Changing a nanobody against a lipoprotein

The target is a lipoprotein, or possibly one domain of it. The nanobody is modelled against a mostly helical site with adjoining loops, where tyrosines lie among charged and polar side chains.

Target sequence: MKALAALSLTLLLTACMSNDVQKAENTLKLFHCTGIESSQMQHNSVTQYYEHSLYSSKSKAESYIEQYKNGEESFEIPLSEVVTQQYELYKSACQNLGGIPAKEPS

Starting nanobody: EVQLVESGGGVVQPGGSLRLSCAASGFTISGPILYWYRQAAGIERELIASIDVYGSAWYVDSVKGRFTISRDNSENTMYLQMNSLRAEDTGLYYCTAERLLARGRRLGSIFYWGQGTLVTVSS

The two are predicted to dock like this:
């Protein structure tokens, strides 16, 4: 049954991509930074750099997930690892602004 | 061929409004991060707004509260609504798309640029 074999292969590939996407989306839930007191923060080039870094690292994590879902790039490393690397940047920026990053995916 | 085409620029009085459009072809805008830059005469190009795939936006302080970036994936088009325009907003406005790469140990990007649309704020 050629049609059944083709359908089975498609279902296997879809399941693998869904699992990697699920892990990446769970990691994306960690992209929040609390405890920054905006009324006490100095507005200078250093704080602007880290504020943009918070936004940029989260934006890139989101964009990687969407590009992966759309099949727009060949990923040489797992999507979940790519998103984790963006989270490390996000966490660093959060800490440099005096914030409290999320600790672990739930 | 990948293209970004800006439109909607023009001449407007101080306090006025304009809406810029950035139409994409050759790729879908649903995945990349999208940007607006502007360049005044004699000044280097500056980033003024970004929008991510889920609609979260970032603005430079000088436009915050006056400009709104938005993305319409069904039209493959990004917009910049500019309100309360000032003389210092005069310049050439570019849209940009950043396509991310996930190759090797380091992540990189490819940037696509439009040709720009001119905005002039004068009385």
């Amino acid at each position: 049954m050629k049609a059944l074999a083709a359908l089975s292969l498609t279902l296997l590939l879809t399941a693998c991509m869904s699992n990697d996407v699920q892990k990446a989306e769970n990691t994306l839930k960690l992209f929040h930074c609390t405890g920054i007191e905006s009324s006490q923060m100095q507005h200078n080039s250093v704080t602007q750099y880290y504020e943009h870094s918070l936004y940029s690292s989260k934006s890139k994590a989101e964009s990687y997930i969407e590009q992966y879902k759309n099949g727009e790039e060949s990923f040489e490393i797992p999507l979940s690892e790519v998103v984790t690397q963006q989270y490390e940047l996000y966490k660093s920026a959060c800490q440099n602004l005096g914030g409290i990053p999320a600790k672990e995916p739930s | 061929e990948v293209q970004l085409v800006e439109s909607g620029g023009g001449v407007v009085q101080p306090g006025g409004s304009l809406r810029l459009s950035c139409a994409a072809s050759g790729f879908t805008i649903s995945g990349p991060i999208l940007y607006w830059y502007r360049q005044a005469a004699g000044i280097e190009r500056e980033l003024i707004a970004s929008i991510d795939v889920y609609g979260s936006a970032w603005y430079v302080d000088s436009v915050k509260g006056r400009f709104t970036i938005s993305r319409d994936n069904s039209e493959n088009t990004m917009y910049l609504q500019m309100n309360s325009l000032r003389a210092e907003d005069t310049g050439l406005y570019y849209c940009t798309a950043e396509r991310l790469l996930a190759r090797g140990r380091r992540l990189g990007s490819i940037f696509y640029w439009g040709q720009g649309t001119l905005v002039t704020v004068s009385s």

All structures and outcomes here are computed, and none has been confirmed by experiment. Residues are numbered sequentially along each chain, not by an antibody scheme, and belong to the binder unless identified as the target's. CDR1, CDR2 and CDR3 are the nanobody's binding loops. Each round alters the template, the best design so far, and is judged against it. Changes carry forward only when they improve on it.

Do W58G and R103H make the binder stick better to the target? No, predicted binding is far worse. In the template, W58 in CDR2 lies against target H52 and Y55, while R103 in CDR3 rests on target E76. The variant cannot be placed reliably. Glycine removes the whole aromatic side chain, a plausible cause, although the two changes are not tested separately.

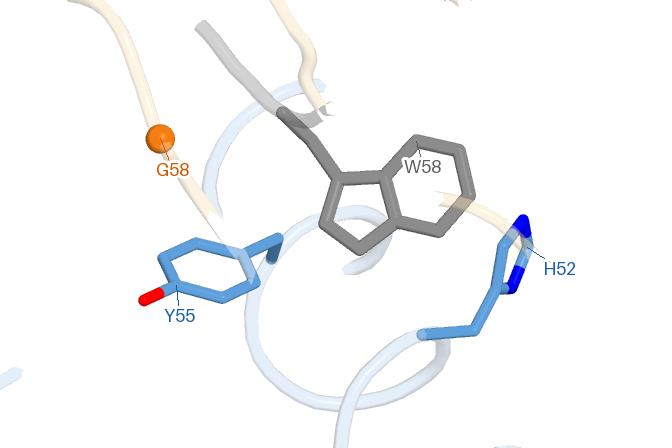
W58G beside target H52 and Y55, with the old side chain gray, the new one orange and target residues blue. Here and below, any dashes link polar atoms that lie close in one sampled model; only those that persist from model to model count as bonds in the text.

How would you characterise the impact of S30D and G104Q on the bound state? It is predicted to be essentially unaltered, so the template stays. Position 104 in CDR3 keeps its backbone hydrogen bond to target E76, which apparently does not require glycine. S30 in CDR1 has no steady contact, and aspartate puts a negative charge near target E72 without an evident net cost.

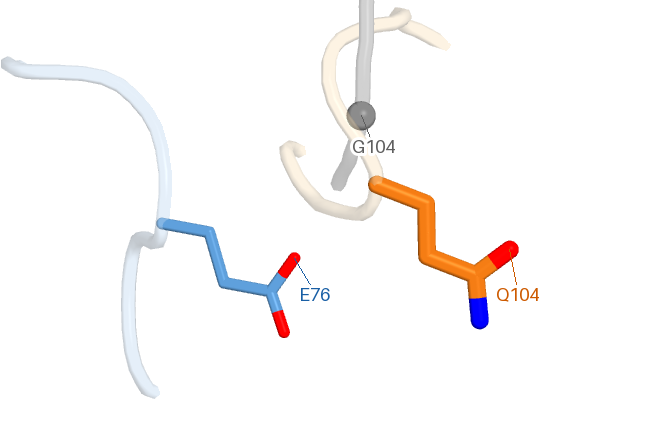
G104Q beside target E76.

Does pairing I33Y with V53H improve binding, or is it a liability? It is a large predicted liability. I33 in CDR1 sits against target S59, K60 and S63, and V53 in CDR2 meets target E62 and S63. No dependable pose emerges for the variant. Rings may be too bulky this close to the helix, though either change could be responsible.

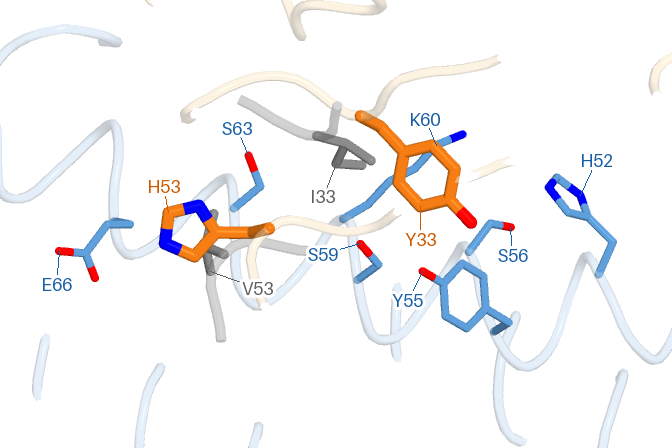
I33Y and V53H with target residues including S59, K60, S63 and E66.

You need a binder at least as good as the template. Does the variant with D52S and S56R clear that bar? Yes, it surpasses it in predicted binding and becomes the template. Both changes are in CDR2. D52 holds a negative charge near target E62, whereas serine hydrogen-bonds to that glutamate and still touches target S59. Both positions retain their backbone hydrogen bonds to target Y55.

R56 adds a salt bridge to target E62 and a hydrogen bond to target S59, and lies along target Y55 and K58 despite the lysine's like charge. Trading repulsion for attraction around the glutamate probably explains the pair's gain.

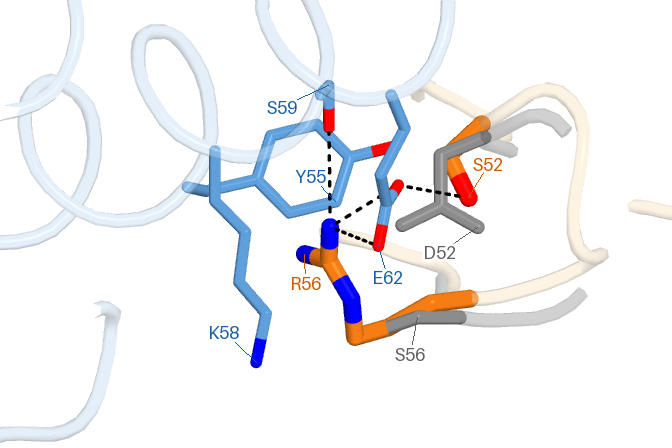
D52S and S56R with target Y55, K58, S59 and E62.

What do G31S and W58Y do to binding? They strengthen it in the prediction, and both join the template. In CDR1, serine keeps glycine's backbone hydrogen bond to target S63, while adding contact with target E66 and Q67 and a hydrogen bond to target E72. Y58 covers target H52 and Y55 as tryptophan does. The new contacts point toward the serine, but this round does not isolate it.

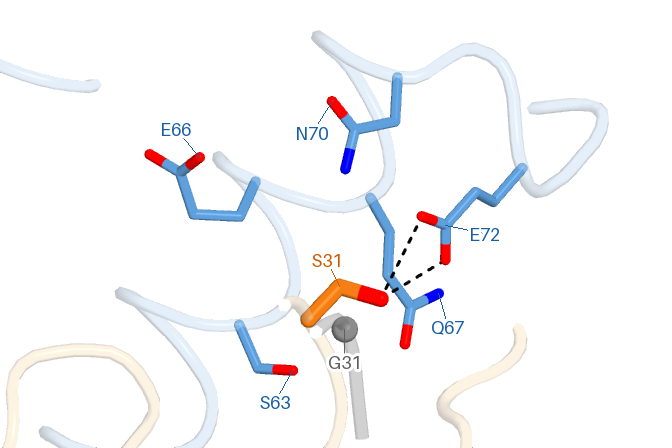
G31S among target S63, E66, Q67, N70 and E72.

Y58W with L101H: keep or toss, binding-wise? Either, since predicted binding is about the same, and the template stands. Both rings at 58 meet target H52 and Y55. In CDR3, H101 preserves the backbone hydrogen bond to target Y64 but loses leucine's contact with target E73, while R105 gains a salt bridge to target E81. Unless the effects cancel, tyrosine and tryptophan serve similarly at 58.

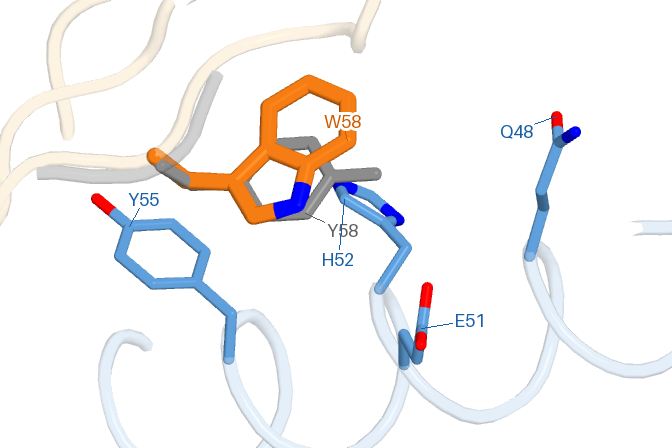
Y58W near target Q48, E51, H52 and Y55.

Would S50L and L100T help the binder hold on to the target? No, computed binding is much worse. In CDR2, leucine at 50 touches target Y55 and S59 but gives up serine's hydrogen bonding to that tyrosine, and neighbouring I51 and S52 lose their backbone bonds to it too.

In CDR3, L100 nestles against target K60, S63 and Y64, with a backbone hydrogen bond to target Q67. The shorter threonine reaches only target Y64, through packing and a hydrogen bond. Both loops seem to lose their fit, and new contacts from R105 to target I77 and E81 do not compensate.

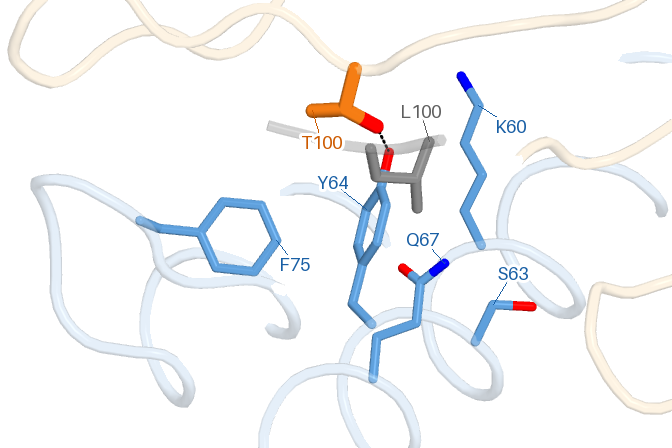
L100T with target K60, S63, Y64, Q67 and F75.

How do R56W and R103H affect the bound state? The modelled bound state is destabilised. Tryptophan at 56 retains only the backbone hydrogen bond to target Y55, losing arginine's packing, its hydrogen bond to target S59 and its salt bridge to target E62. H103 still touches target E76, but a salt bridge to target E73 becomes a hydrogen bond. Poorer charge pairing at either position could account for the decline.

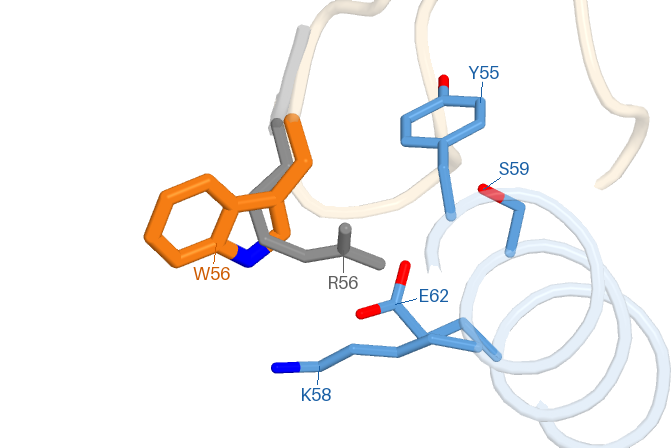
R56W with target Y55, K58, S59 and E62.

Are T28Y and L100R an improvement or a liability? They are predicted to be a serious liability, and no trustworthy complex results. T28 in CDR1 only grazes target E72, whereas L100 is closely engaged with the helix. Putting a long, positive side chain beside target K60 seems the likelier problem, though the tyrosine cannot be cleared.

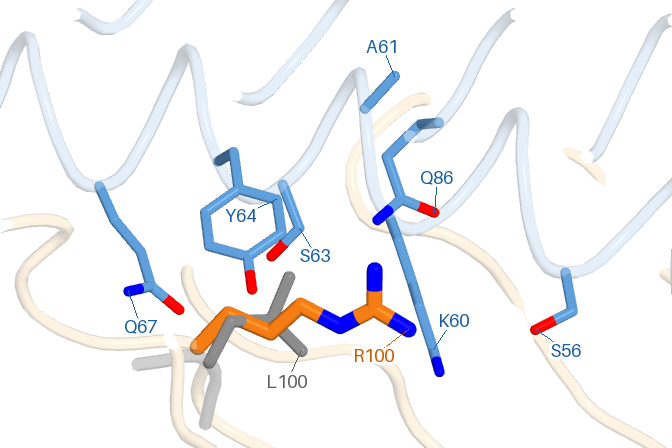
L100R laid onto the template's pose, near target K60, S63, Y64 and Q67.

Does a variant with V53W and R56Y at least match the template? No, its predicted binding falls far short, and its placement is uncertain. V53 fits against target E62 and E66 in this template, where tryptophan may lack room. Tyrosine at 56 also has no positive charge to sustain the salt bridge with target E62.

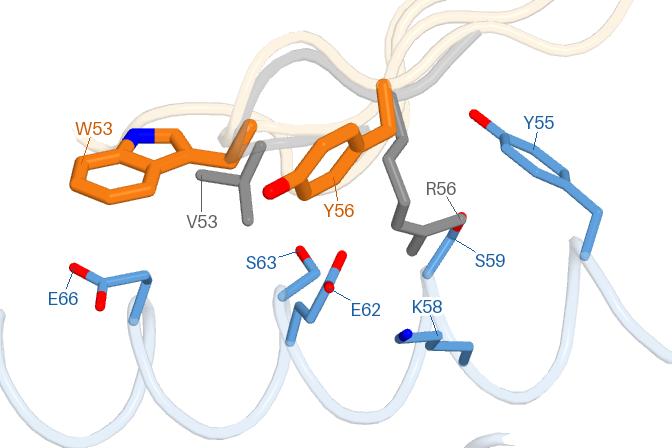
V53W and R56Y overlaid on the template's pose, with target Y55, K58, E62 and E66.

What happens to binding with P32S and S50I? It weakens greatly in the model, and the binder shifts. P32 in CDR1 only brushes target S63, and serine there makes no steady contact. I50 still touches target Y55, but the hydrogen bonds from positions 50 and 51 to that residue disappear, as do those from S31 to target S63 and E72.

Framework residues find new contacts with target H52 and S45 without rescuing the result. As with leucine, a larger, nonpolar residue at 50 appears to unsettle CDR2, although losing proline's rigidity may also matter.

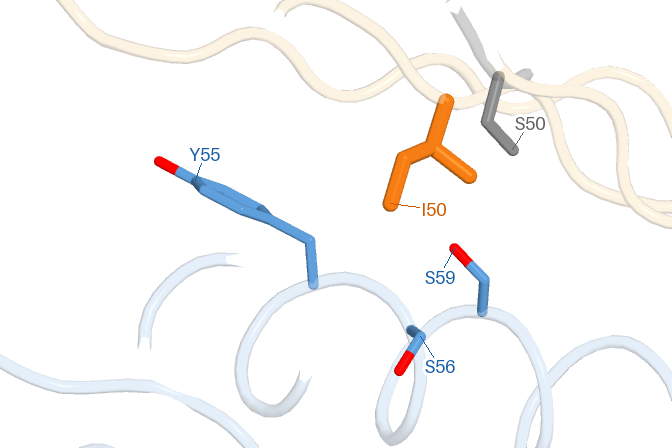
S50I beside target Y55, S56 and S59.

E98S with L107Y: keep or toss? Toss, as predicted binding worsens sharply. Both positions are in CDR3, where E98 forms a salt bridge with target K60 and L107 leans on target Y64, V82 and Q85. Serine removes the charge, and tyrosine may overfill leucine's space, but without a reliable structure these remain guesses.

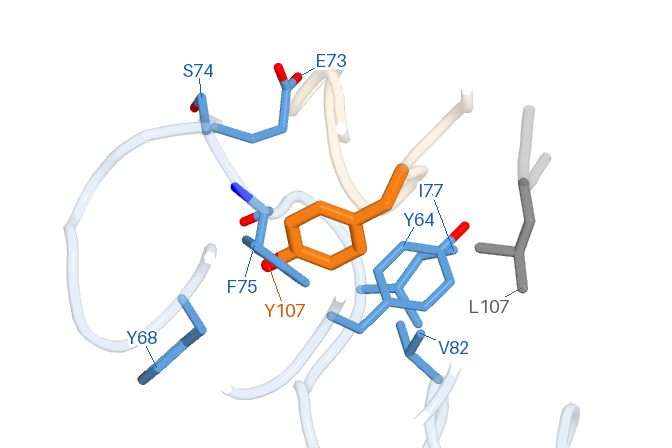
L107Y laid onto the template's pose, near target Y64, F75, I77 and V82.

Do Y54D and R105V give the binder a better grip? No, binding is expected to be far worse, and the model finds no convincing arrangement. Y54 in CDR2 lies against target E62 and E66, hydrogen-bonding to the latter. Aspartate would shrink that surface and bring a negative charge toward the glutamates. R105 in CDR3 scarcely reaches target I77, making its replacement the less obvious suspect.

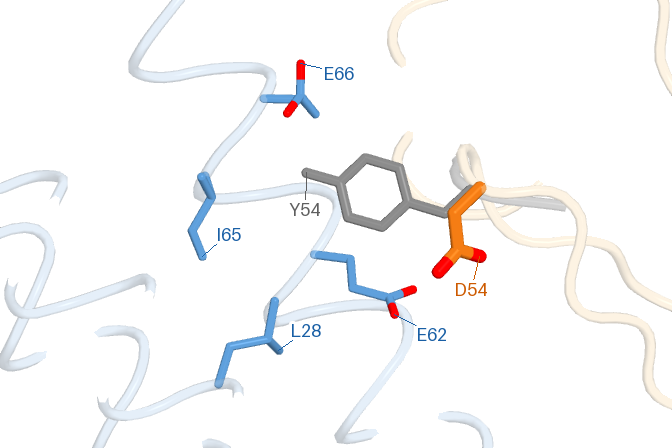
Y54D overlaid on the template's pose, with target L28, E62, I65 and E66.

What is the impact of I33W and R103Y on the bound state? It is strongly destabilised in the prediction, with no well-defined pose. Tyrosine cannot reproduce the salt bridge from R103 to target E73, and tryptophan may crowd target S59, K60 and S63. The earlier I33Y result also suggests limited room at 33, though neither ring is tested alone.

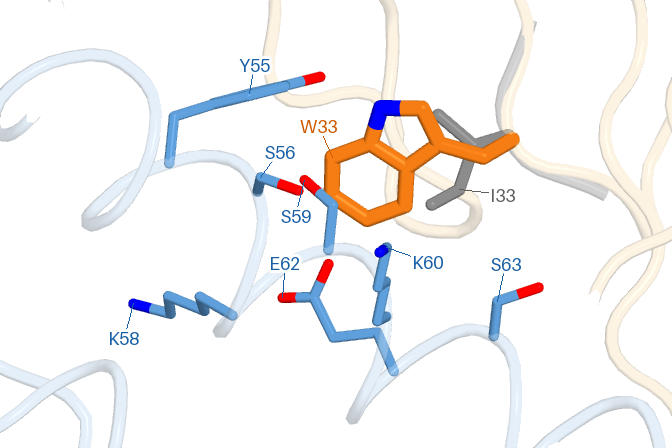
I33W laid onto the template's pose, near target Y55, S59, K60 and S63.

Does combining Y58T with L100H help binding or hinder it? It hinders computed binding severely, leaving the binder's position unresolved. Threonine has no ring to lay against target H52 and Y55. Histidine is flatter and more polar than leucine, and may fit poorly beside target K60, S63 and Y64. Either loss could be enough.

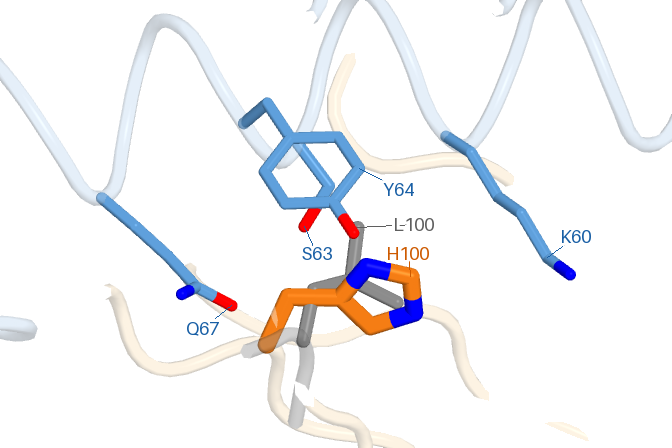
L100H overlaid on the template's pose, with target K60, S63, Y64 and Q67.

With the template as the bar, do S52R and Y54R clear it? No, predicted binding falls short. R52 makes a salt bridge with target E62 but approaches the positive target K58. R54 trades tyrosine's contacts with target E66 for a salt bridge to target E25 and contact with target L28, while nearing the positive target K69.

Meanwhile, positions 51 and 52 lose their backbone hydrogen bonds to target Y55, S50 stops packing against it, and framework L47 leaves target H52. The new salt bridges seem not to repay that disruption.

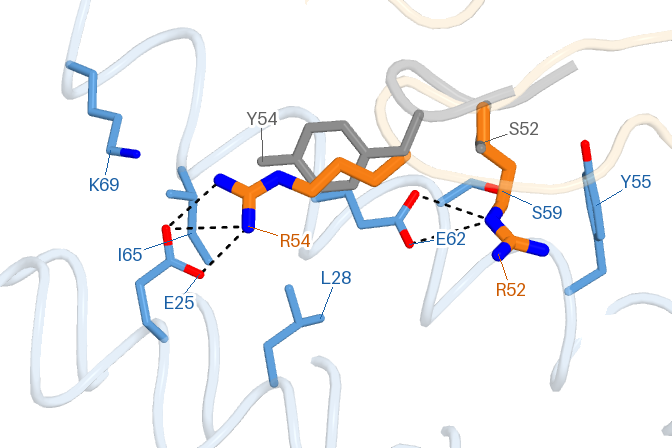
S52R and Y54R with target residues including E25, L28, Y55, E62 and K69.

What do Y54D and E98D do to binding? They weaken it drastically in the prediction, and no credible pose remains. Aspartate at 54 would again face target E62 and E66, consistent with charge repulsion. D98 keeps its negative charge but may be too short to pair well with target K60, so the blame cannot be assigned to one change.

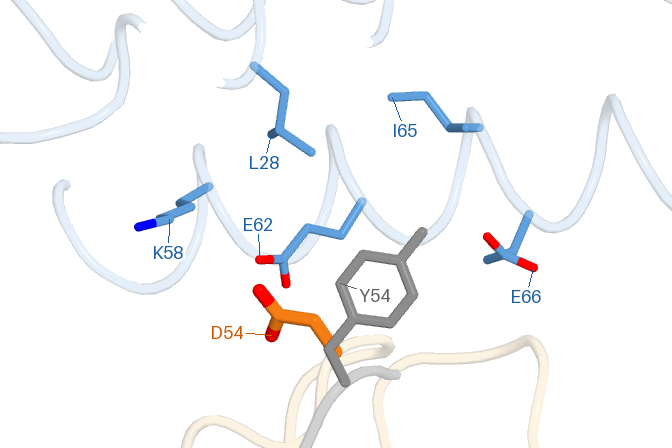
Y54D laid onto the template's pose, with target L28, K58, E62, I65 and E66.

V53G with L101Y: keep or toss, as far as binding goes? Toss, because modelled binding worsens. Glycine gives up valine's packing against target E62 and E66 and merely skims target S63. Y101 has no steady contact, losing leucine's hold on target Y64 and E73. Nearby, A102 loses its backbone pairing with target E76, and R103 its salt bridge to target E73. Although R105 gains a bridge to target E81, both loops appear less well seated.

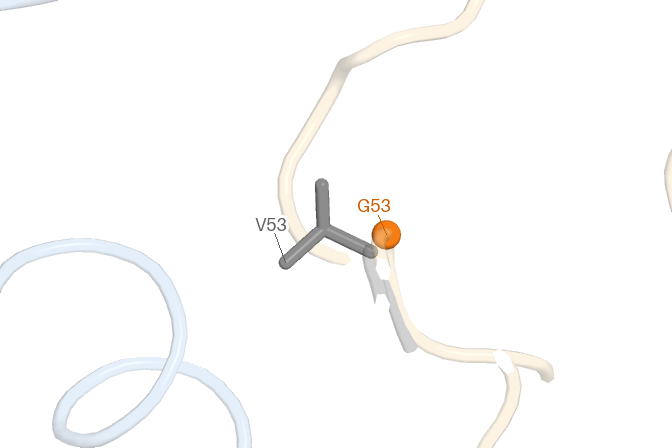
V53G, with the template binder laid onto the variant's pose.

Do P32L and Y54R make the binder stick better? Yes, predicted binding improves, and both changes are carried forward. R54 stays against target E62 and replaces tyrosine's hydrogen bond with salt bridges to target E25 and E66. L32 only brushes target S63 and Q67. In CDR3, A102 gains a backbone pairing with target I77, which L107 now touches too.

Arginine plausibly suits this acidic patch, and its poorer showing alongside S52R may reflect the lost bonds to target Y55 in that variant. An indirect contribution from L32 remains possible.

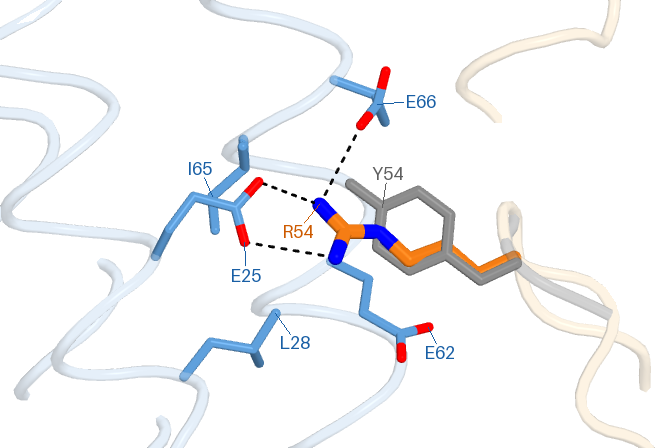
Y54R with target E25, L28, E62, I65 and E66.

The best design overall carries G31S, P32L, D52S, Y54R, S56R and W58Y. It is predicted to bind far better than the start, and its interface is modelled with confidence.

Final sequence: EVQLVESGGGVVQPGGSLRLSCAASGFTISSLILYWYRQAAGIERELIASISVRGRAYYVDSVKGRFTISRDNSENTMYLQMNSLRAEDTGLYYCTAERLLARGRRLGSIFYWGQGTLVTVSS

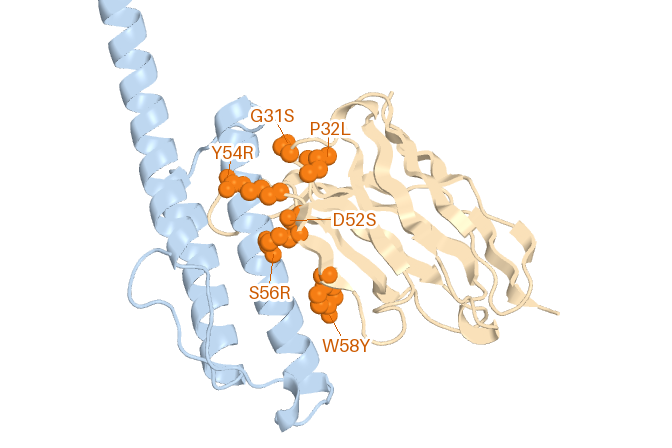
The whole final complex, with the target pale blue, the binder pale orange and side chains that differ from the start as orange spheres.

Against this target, the predictions favor a CDR2 that hugs target Y55 and complements the acidic patch of target E25, E62 and E66. That means small, polar serines at 50 and 52, compact valine at 53, arginines at 54 and 56, and tyrosine or tryptophan at 58. In CDR1, they favor serine at 31 for hydrogen bonding and isoleucine at 33 for packing. In CDR3, they favor leucines at 100 and 107 beside target Y64, glutamate at 98 near target K60, and a backbone at 102 that pairs with target E76 and I77.

The predictions disfavor bulky residues at 33, 50, 52 and 53, glycine at 53, aspartate at 52 or 54, aromatics at 56, loss of the ring at 58, and polar or charged replacements for L100. Because the changes come in pairs, each preference is an inference. Across the rounds, added salt bridges appear to help predicted binding only when the existing packing and backbone hydrogen bonds largely survive.